# Tuning a minibinder against a ferritin/DPS domain protein

The target is a ferritin/DPS domain-containing protein from Rhodospirillaceae.

Target sequence: MSKRSNQDVATALGVLLADSYILALKTQNYHWNVVGSDFVQLHQLFGDQYEALSGAVDEVAERIRALGFPAPASFGEFTDRASVKSTAGHPPARDMITALRDDHLTVAKSAYAVIKAAESASDDSSADLATGRVTEHEKAAWMLTALLG

Starting binder: GKEEAQKELDEFMEKLKKSYEELKEIAKRKGWNIEKLEKAYDKPPEMIETWVEAAEEHYNDPEFMEALENAPEQVRIRARHVIRKKERKEKEQ

Computed backbone of the complex, before any changes:
């Protein structure tokens, strides 16, 4: 594999890492701040999604390291790379659900970009990791869609 | 914004359903197993997985490959990855 191809994969993984980290924090914000008649269910769901995202952040960062590149690991680097918007506040529960659904689809797009870069580099390990991330994000978005009802 | 995200989701859902119906019709005509295709219907993550599995099995069929070109980008990206991975393994063996 060429050095440039590995760099392209690492760059795509960097975007996925940044998106995953920002979404984890946003999900944690909503886990802390959700109120309303669906509190128990949403508090648990957002907590579970936060934990899954935290694990995913570690896996993606370790893949960047396995390719031989430093993993971005600062709020500035994450803000610069991410497609998911970091937003303050705690809107009504229904808007939290909508925002997280849209964000999971945004992160899924970042994971698809990893698959494309990894294919060009013949890097099956990165493509397989990103496929798993796509699957989890699309399932999360579908669950959140179902809650909107 | 939110309006753009909702529009993209609606477009994806419409394209996924339309292309999935085409896949089901091809499978019926060619005598392929349709049980999984019918079970996954109207469950988008499962529909995507079923599409990708079909690609792994039927990528040598020209009619299937034509239908794949009408599928959402998400399906095409994953299907092409699975096909390339299978072709690499066959070449190495």
């Amino acid at each position: 594999m060429s050095k440039r191809s590995n760099q392209d994969v690492a760059t795509a993984l960097g975007v996925l890492l940044a998106d995953s980290y920002i979404l984890a924090l946003k999900t944690q914000n909503y886990h802390w701040n959700v109120v309303g008649s669906d509190f128990v269910q949403l508090h648990q769901l957002f907590g579970d999604q936060y934990e899954a995202l935290s694990g995913a952040v570690d896996e993606v960062a370790e893949r960047i390291r396995a390719l031989g590149f430093p993993a971005p690991a600062s709020f500035g680097e994450f803000t610069d790379r991410a497609s998911v918007k970091s937003t303050a506040g705690h809107p009504p529960a229904r808007d939290m659900i909508t925002a997280l659904r849209d964000d999971h689809l945004t992160v899924a797009k970042s994971a698809y970009a990893v698959i494309k870069a990894a294919e060009s580099a013949s890097d099956d390990s990165s493509a397989d990791l990103a496929t798993g991330r796509v699957t989890e994000h699309e399932k999360a978005a579908w669950m959140l869609t179902a809650l909107l009802g | 914004g939110k309006e753009e995200a909702q529009k993209e989701l609606d477009e994806f859902m419409e394209k996924l359903k339309k292309s999935y119906e085409e896949l089901k019709e091809i499978a019926k005509r060619k005598g392929w197993n349709i049980e999984k295709l019918e079970k996954a219907y109207d469950k988008p993550p499962e529909m995507i997985e079923t599409w990708v599995e079909a690609a792994e099995e039927h990528y040598n069929d020209p009619e299937f490959m034509e239908a794949l070109e009408n599928a959402p980008e998400q399906v095409r990206i994953r299907a092409r990855h699975v096909i390339r991975k299978k072709e690499r393994k066959e070449k190495e063996q």

All structures and binding outcomes here are computed predictions, not measurements.

## The middle of the interface

The first candidate combines E49->R and R78->M. In the binder, E49 hydrogen-bonds to target T135, while R78 lies against target Y112 and T131. Predicted binding is sharply reduced, and no reliable complex emerges. Losing either residue's polar interactions could be responsible, so the starting design remains the parent sequence.

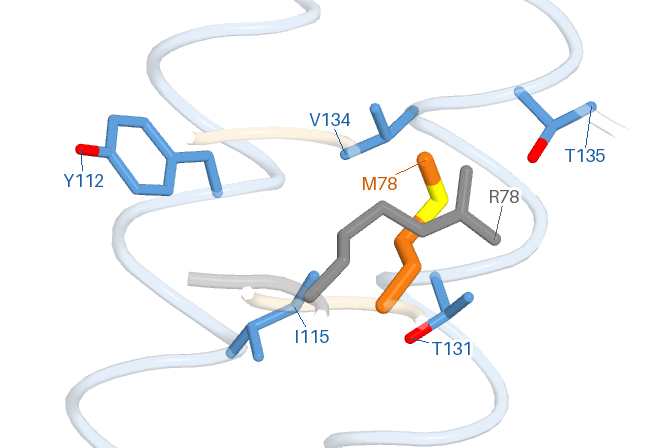
R78->M near target Y112, T131 and T135, with the old side chain gray, the new one orange and target residues blue. Throughout, dashed lines are the polar contacts of just the one model drawn; some don't hold up in repeat predictions, and the text doesn't count them.

Next comes H81->Y alone. This histidine, on binder helix 5, hydrogen-bonds to target E119 and D128 and rests against A127. The candidate is predicted to bind far worse, with no dependable placement. In this sequence, the larger ring may be unable to replace histidine's links to both acids.

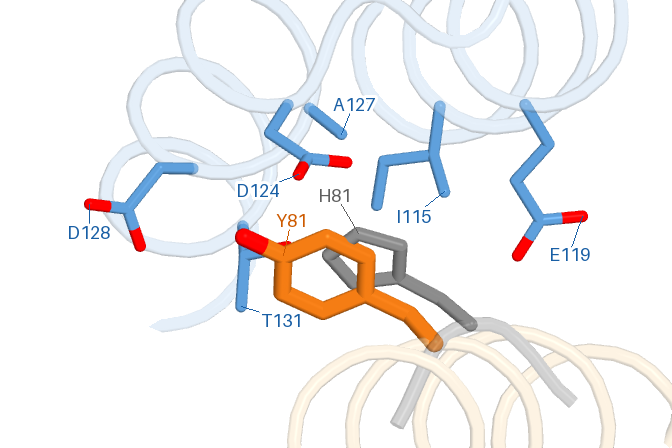
H81->Y among target E119, D124, A127 and D128.

On binder helix 3, E49->L replaces the hydrogen-bond partner of target T135, and T50->V changes a residue with no consistent target contact. Predicted binding improves, and both mutations enter the parent sequence. L49 only grazes T135, and V50 still makes no lasting contact. However, binder P45 now meets target E138, while binder R78 gains contact with target V134 and a salt bridge to E138. Removing a nearby negative charge may favor that bridge, though neither mutation is tested alone.

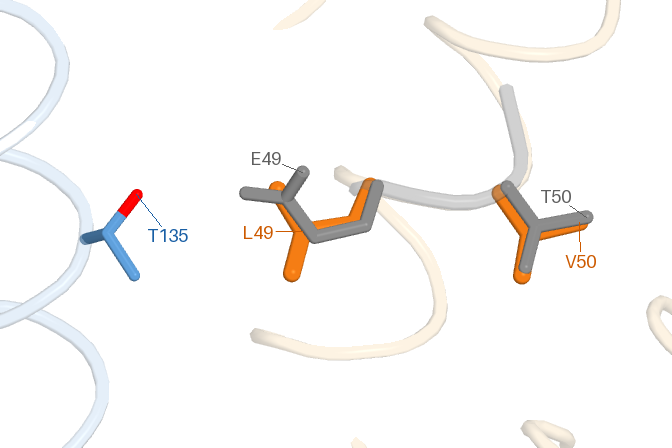
E49->L and T50->V, shown with target T135.

## The flanking helices

One candidate joins L9->F, R78->K and H81->E. Binder L9 touches target R101 and W142; R78 engages target Y112, V134, T135 and E138; H81 bonds to target E119 and D128. Predicted binding falls steeply, leaving the pose uncertain. Glutamate between two acids plausibly causes repulsion, but the other changes may contribute.

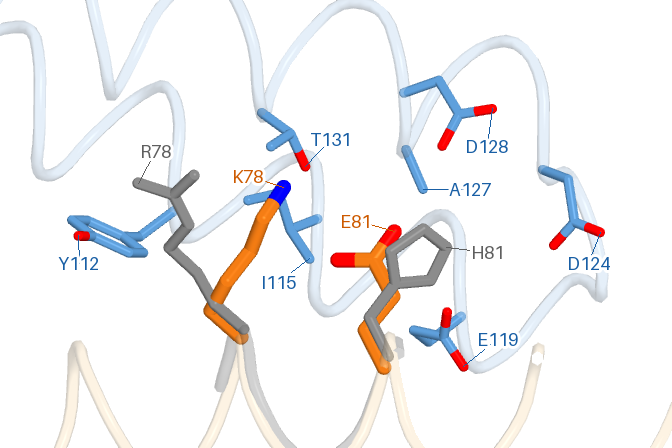
R78->K and H81->E overlaid on the parent's pose, near target Y112, E119 and D128.

L9->M again changes the contact with target R101 and W142. It arrives with E73->L, at a salt bridge to target K116, and Q74->F, where glutamine leans on target Y112. This candidate is predicted to bind much worse and has no convincing pose. The two helix 5 mutations exchange polar groups for hydrophobic ones, which this patch may not suit.

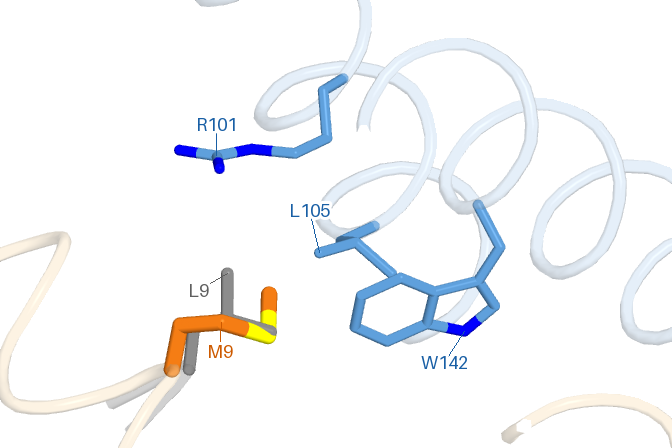
L9->M overlaid on the parent's pose, beside target R101, L105 and W142.

M13->Q and Q74->L alter binder residues resting on two target aromatics, W142 and Y112 respectively. Predicted binding is greatly reduced, with no settled arrangement. Glutamine may cover tryptophan less well than methionine does, but the pair leaves the cause unresolved.

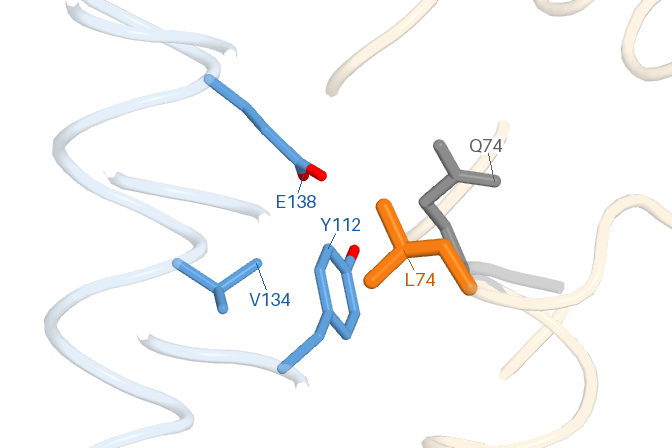
Q74->L overlaid on the parent's pose, near target Y112, V134 and E138.

## Helix 3 and the charged edges

L49->Q changes a light contact with target T135, while K85->E reverses the charge of a binder lysine paired with target D128. The prediction is for far worse binding, without a trustworthy complex. Turning an attraction to D128 into repulsion is a likely contributor.

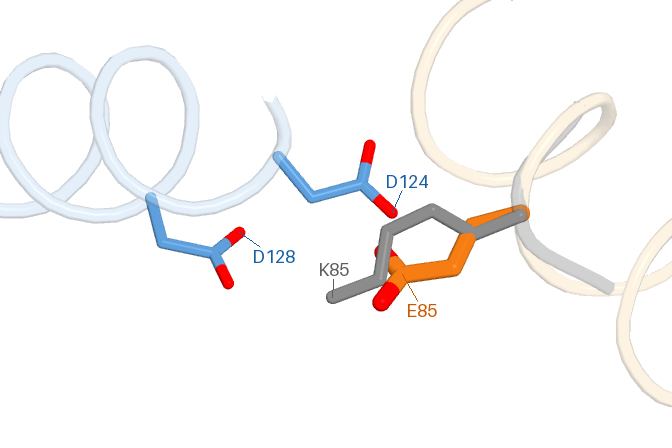
K85->E overlaid on the parent's pose, facing target D124 and D128.

I48->V and L49->M keep both binder positions hydrophobic. The original side chains just brush target E138 and T135, respectively. Predicted binding drops sharply, and the placement becomes unreliable. Such faint contacts do not explain the loss; packing within the binder might matter.

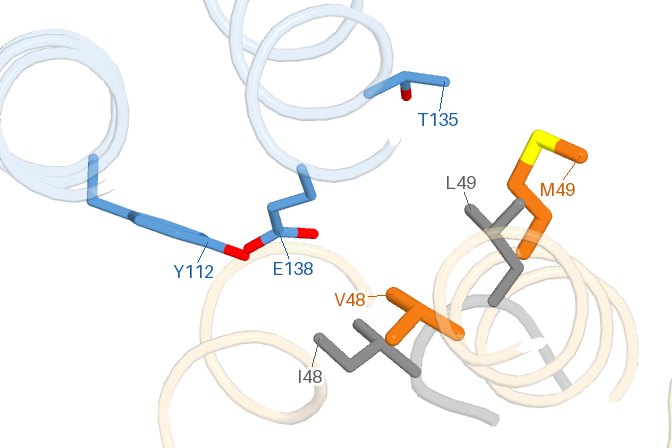
I48->V and L49->M near target Y112, T135 and E138.

Q6->E and R88->L act at opposite ends of the binder's sequence. Q6 hydrogen-bonds to target R101, and R88 forms a salt bridge with target D124. The candidate is predicted to bind far worse, with no clear pose. Glutamate could in principle pair with R101, whereas leucine cannot pair with D124, making the lost bridge the more obvious suspect.

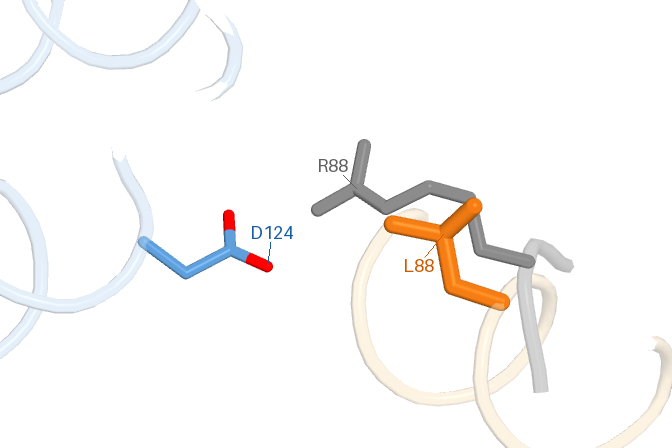
R88->L beside target D124.

## Around target Y112

Another candidate carries Q74->Y, R78->K and R84->K. Binder Q74 and R78 both touch target Y112, and the arginines form salt bridges with target E138 and E119, respectively. Predicted binding is much reduced, and no credible pose remains. Lysine preserves charge but lacks arginine's reach and broad hydrogen-bonding group, which may matter alongside the added bulk at 74.

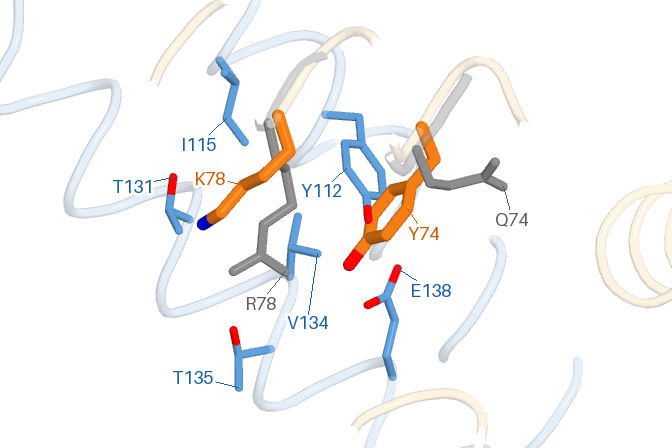
R78->K and Q74->Y overlaid on the parent's pose, near target Y112, T135 and E138.

F12->Y, E73->R and R78->I change the binder's contact with target W142, its salt bridge to target K116, and its network around target Y112 and E138. Binding is predicted to be far worse, with the complex poorly defined. Two salt bridges become impossible, and R73 could repel K116.

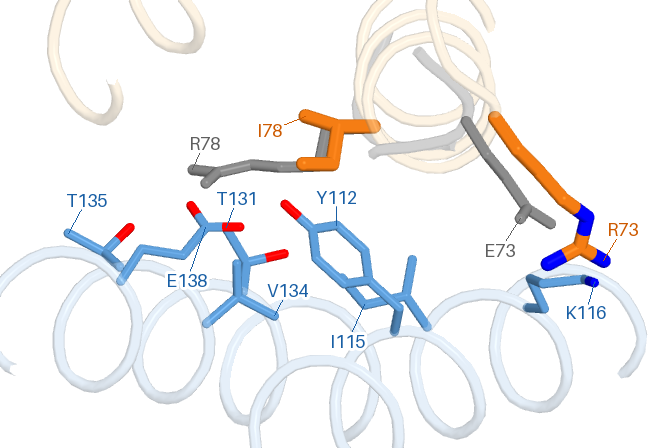
R78->I and E73->R overlaid on the parent's pose, near target Y112, K116 and E138.

Q74->L now appears by itself, replacing the glutamine against target Y112. Predicted binding again suffers heavily, with no reliable pose. This mutation alone could therefore account for the earlier result with M13->Q. Phenylalanine and tyrosine also appeared here only in much poorer candidates, suggesting that the position prefers a slender, polar side chain. The parent sequence still carries only E49->L and T50->V.

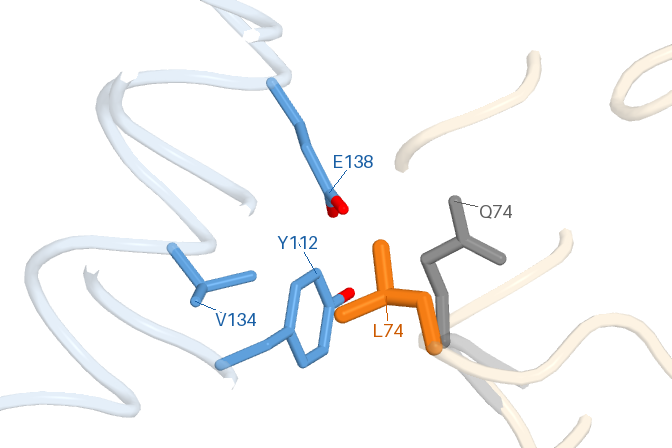
Q74->L overlaid on the parent's pose, with target Y112, V134 and E138.

## The binder's N-terminal end and the acidic patch

A5->Q, M13->Y and H81->Y come together. Binder A5 skims target D102, M13 rests on target W142, and H81 bonds to target E119 and D128. This candidate is predicted to bind better, and all three mutations join the parent sequence.

Q5 now packs against D102, while Y13 lightly touches W142 and target T145. Y81 keeps contact with target A127 and hydrogen-bonds to D128 and the backbone of target D124. Elsewhere, binder L9 trades W142 for target L105, binder K43 meets W142, and binder R80 reaches E119, perhaps compensating for the lost histidine contact. Since H81->Y alone fared badly in the starting design, its effect seems to depend on the surrounding sequence.

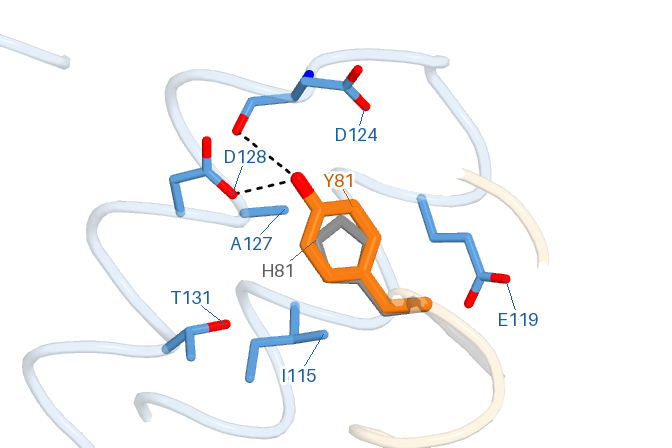
H81->Y with target E119, D124, A127 and D128.

R84->L and K85->L replace two positive binder residues. R84 forms a salt bridge and a backbone hydrogen bond with target E119, and K85 pairs with target D128. Predicted binding is greatly reduced. L84 still lies against E119 and L85 grazes target D124, but both salt bridges disappear, as does binder Y81's bond to the D124 backbone. Nonpolar contact appears a poor substitute for charge pairing here.

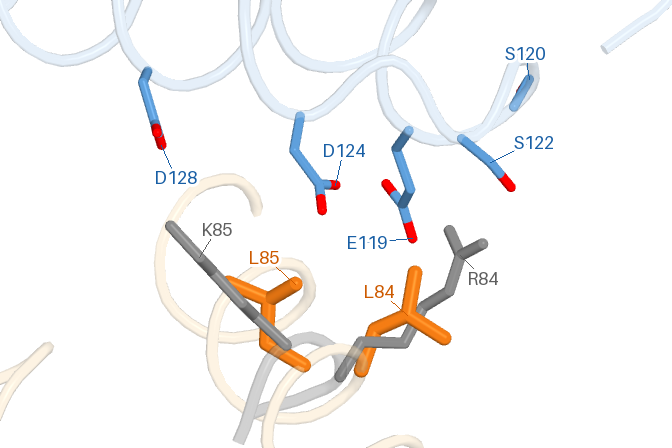
R84->L and K85->L near target E119, D124 and D128.

E3->T changes a loop residue near the binder's N-terminus with no persistent target contact. Predicted binding is improved, and the mutation is kept. T3 has no persistent contact either, so the interface offers no direct explanation.

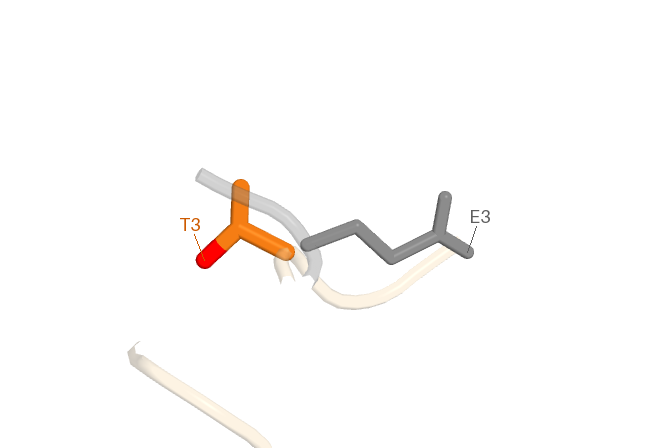
E3->T, with no target residue close enough to be drawn.

## What this target wants

The best design carries E3->T, A5->Q, M13->Y, E49->L, T50->V and H81->Y. It has a confidently modelled interface and is predicted to bind far better than the start.

Final binder: GKTEQQKELDEFYEKLKKSYEELKEIAKRKGWNIEKLEKAYDKPPEMILVWVEAAEEHYNDPEFMEALENAPEQVRIRARYVIRKKERKEKEQ

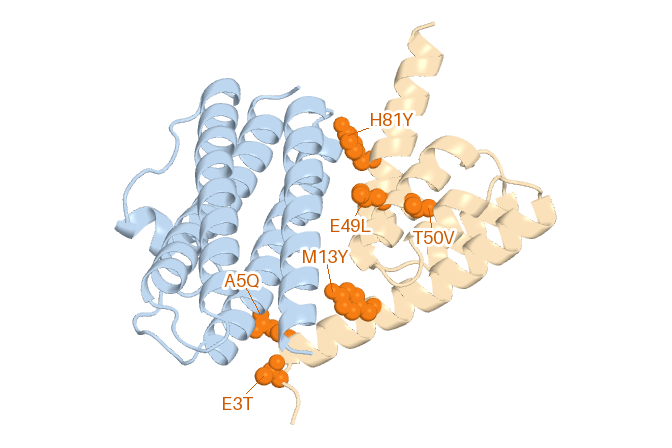
The final complex, with the target pale blue, the binder pale orange and side chains that differ from the start as orange spheres.

The predictions favor a positively charged helix 5 facing the target's acids: binder R80 and R84 at E119, K85 at D128, and R88 at D124. Tyrosine fits among them at 81, given the accompanying mutations. Binder Q74, I77 and R78 cover target Y112, with the arginine also reaching target T135 and E138.

Elsewhere, the favored design places leucine at 49 against target T135, and binder K43, P44 and P45 against target W142. On helix 1, binder Q5 meets target D102, Q6 and L9 meet R101, and E8 pairs with K109.

The clearest changes to avoid are leucine at 74 and leucines at both 84 and 85. Replacing R78, or putting acids at 81 or 85, also accompanies much worse predicted binding, though always alongside other mutations.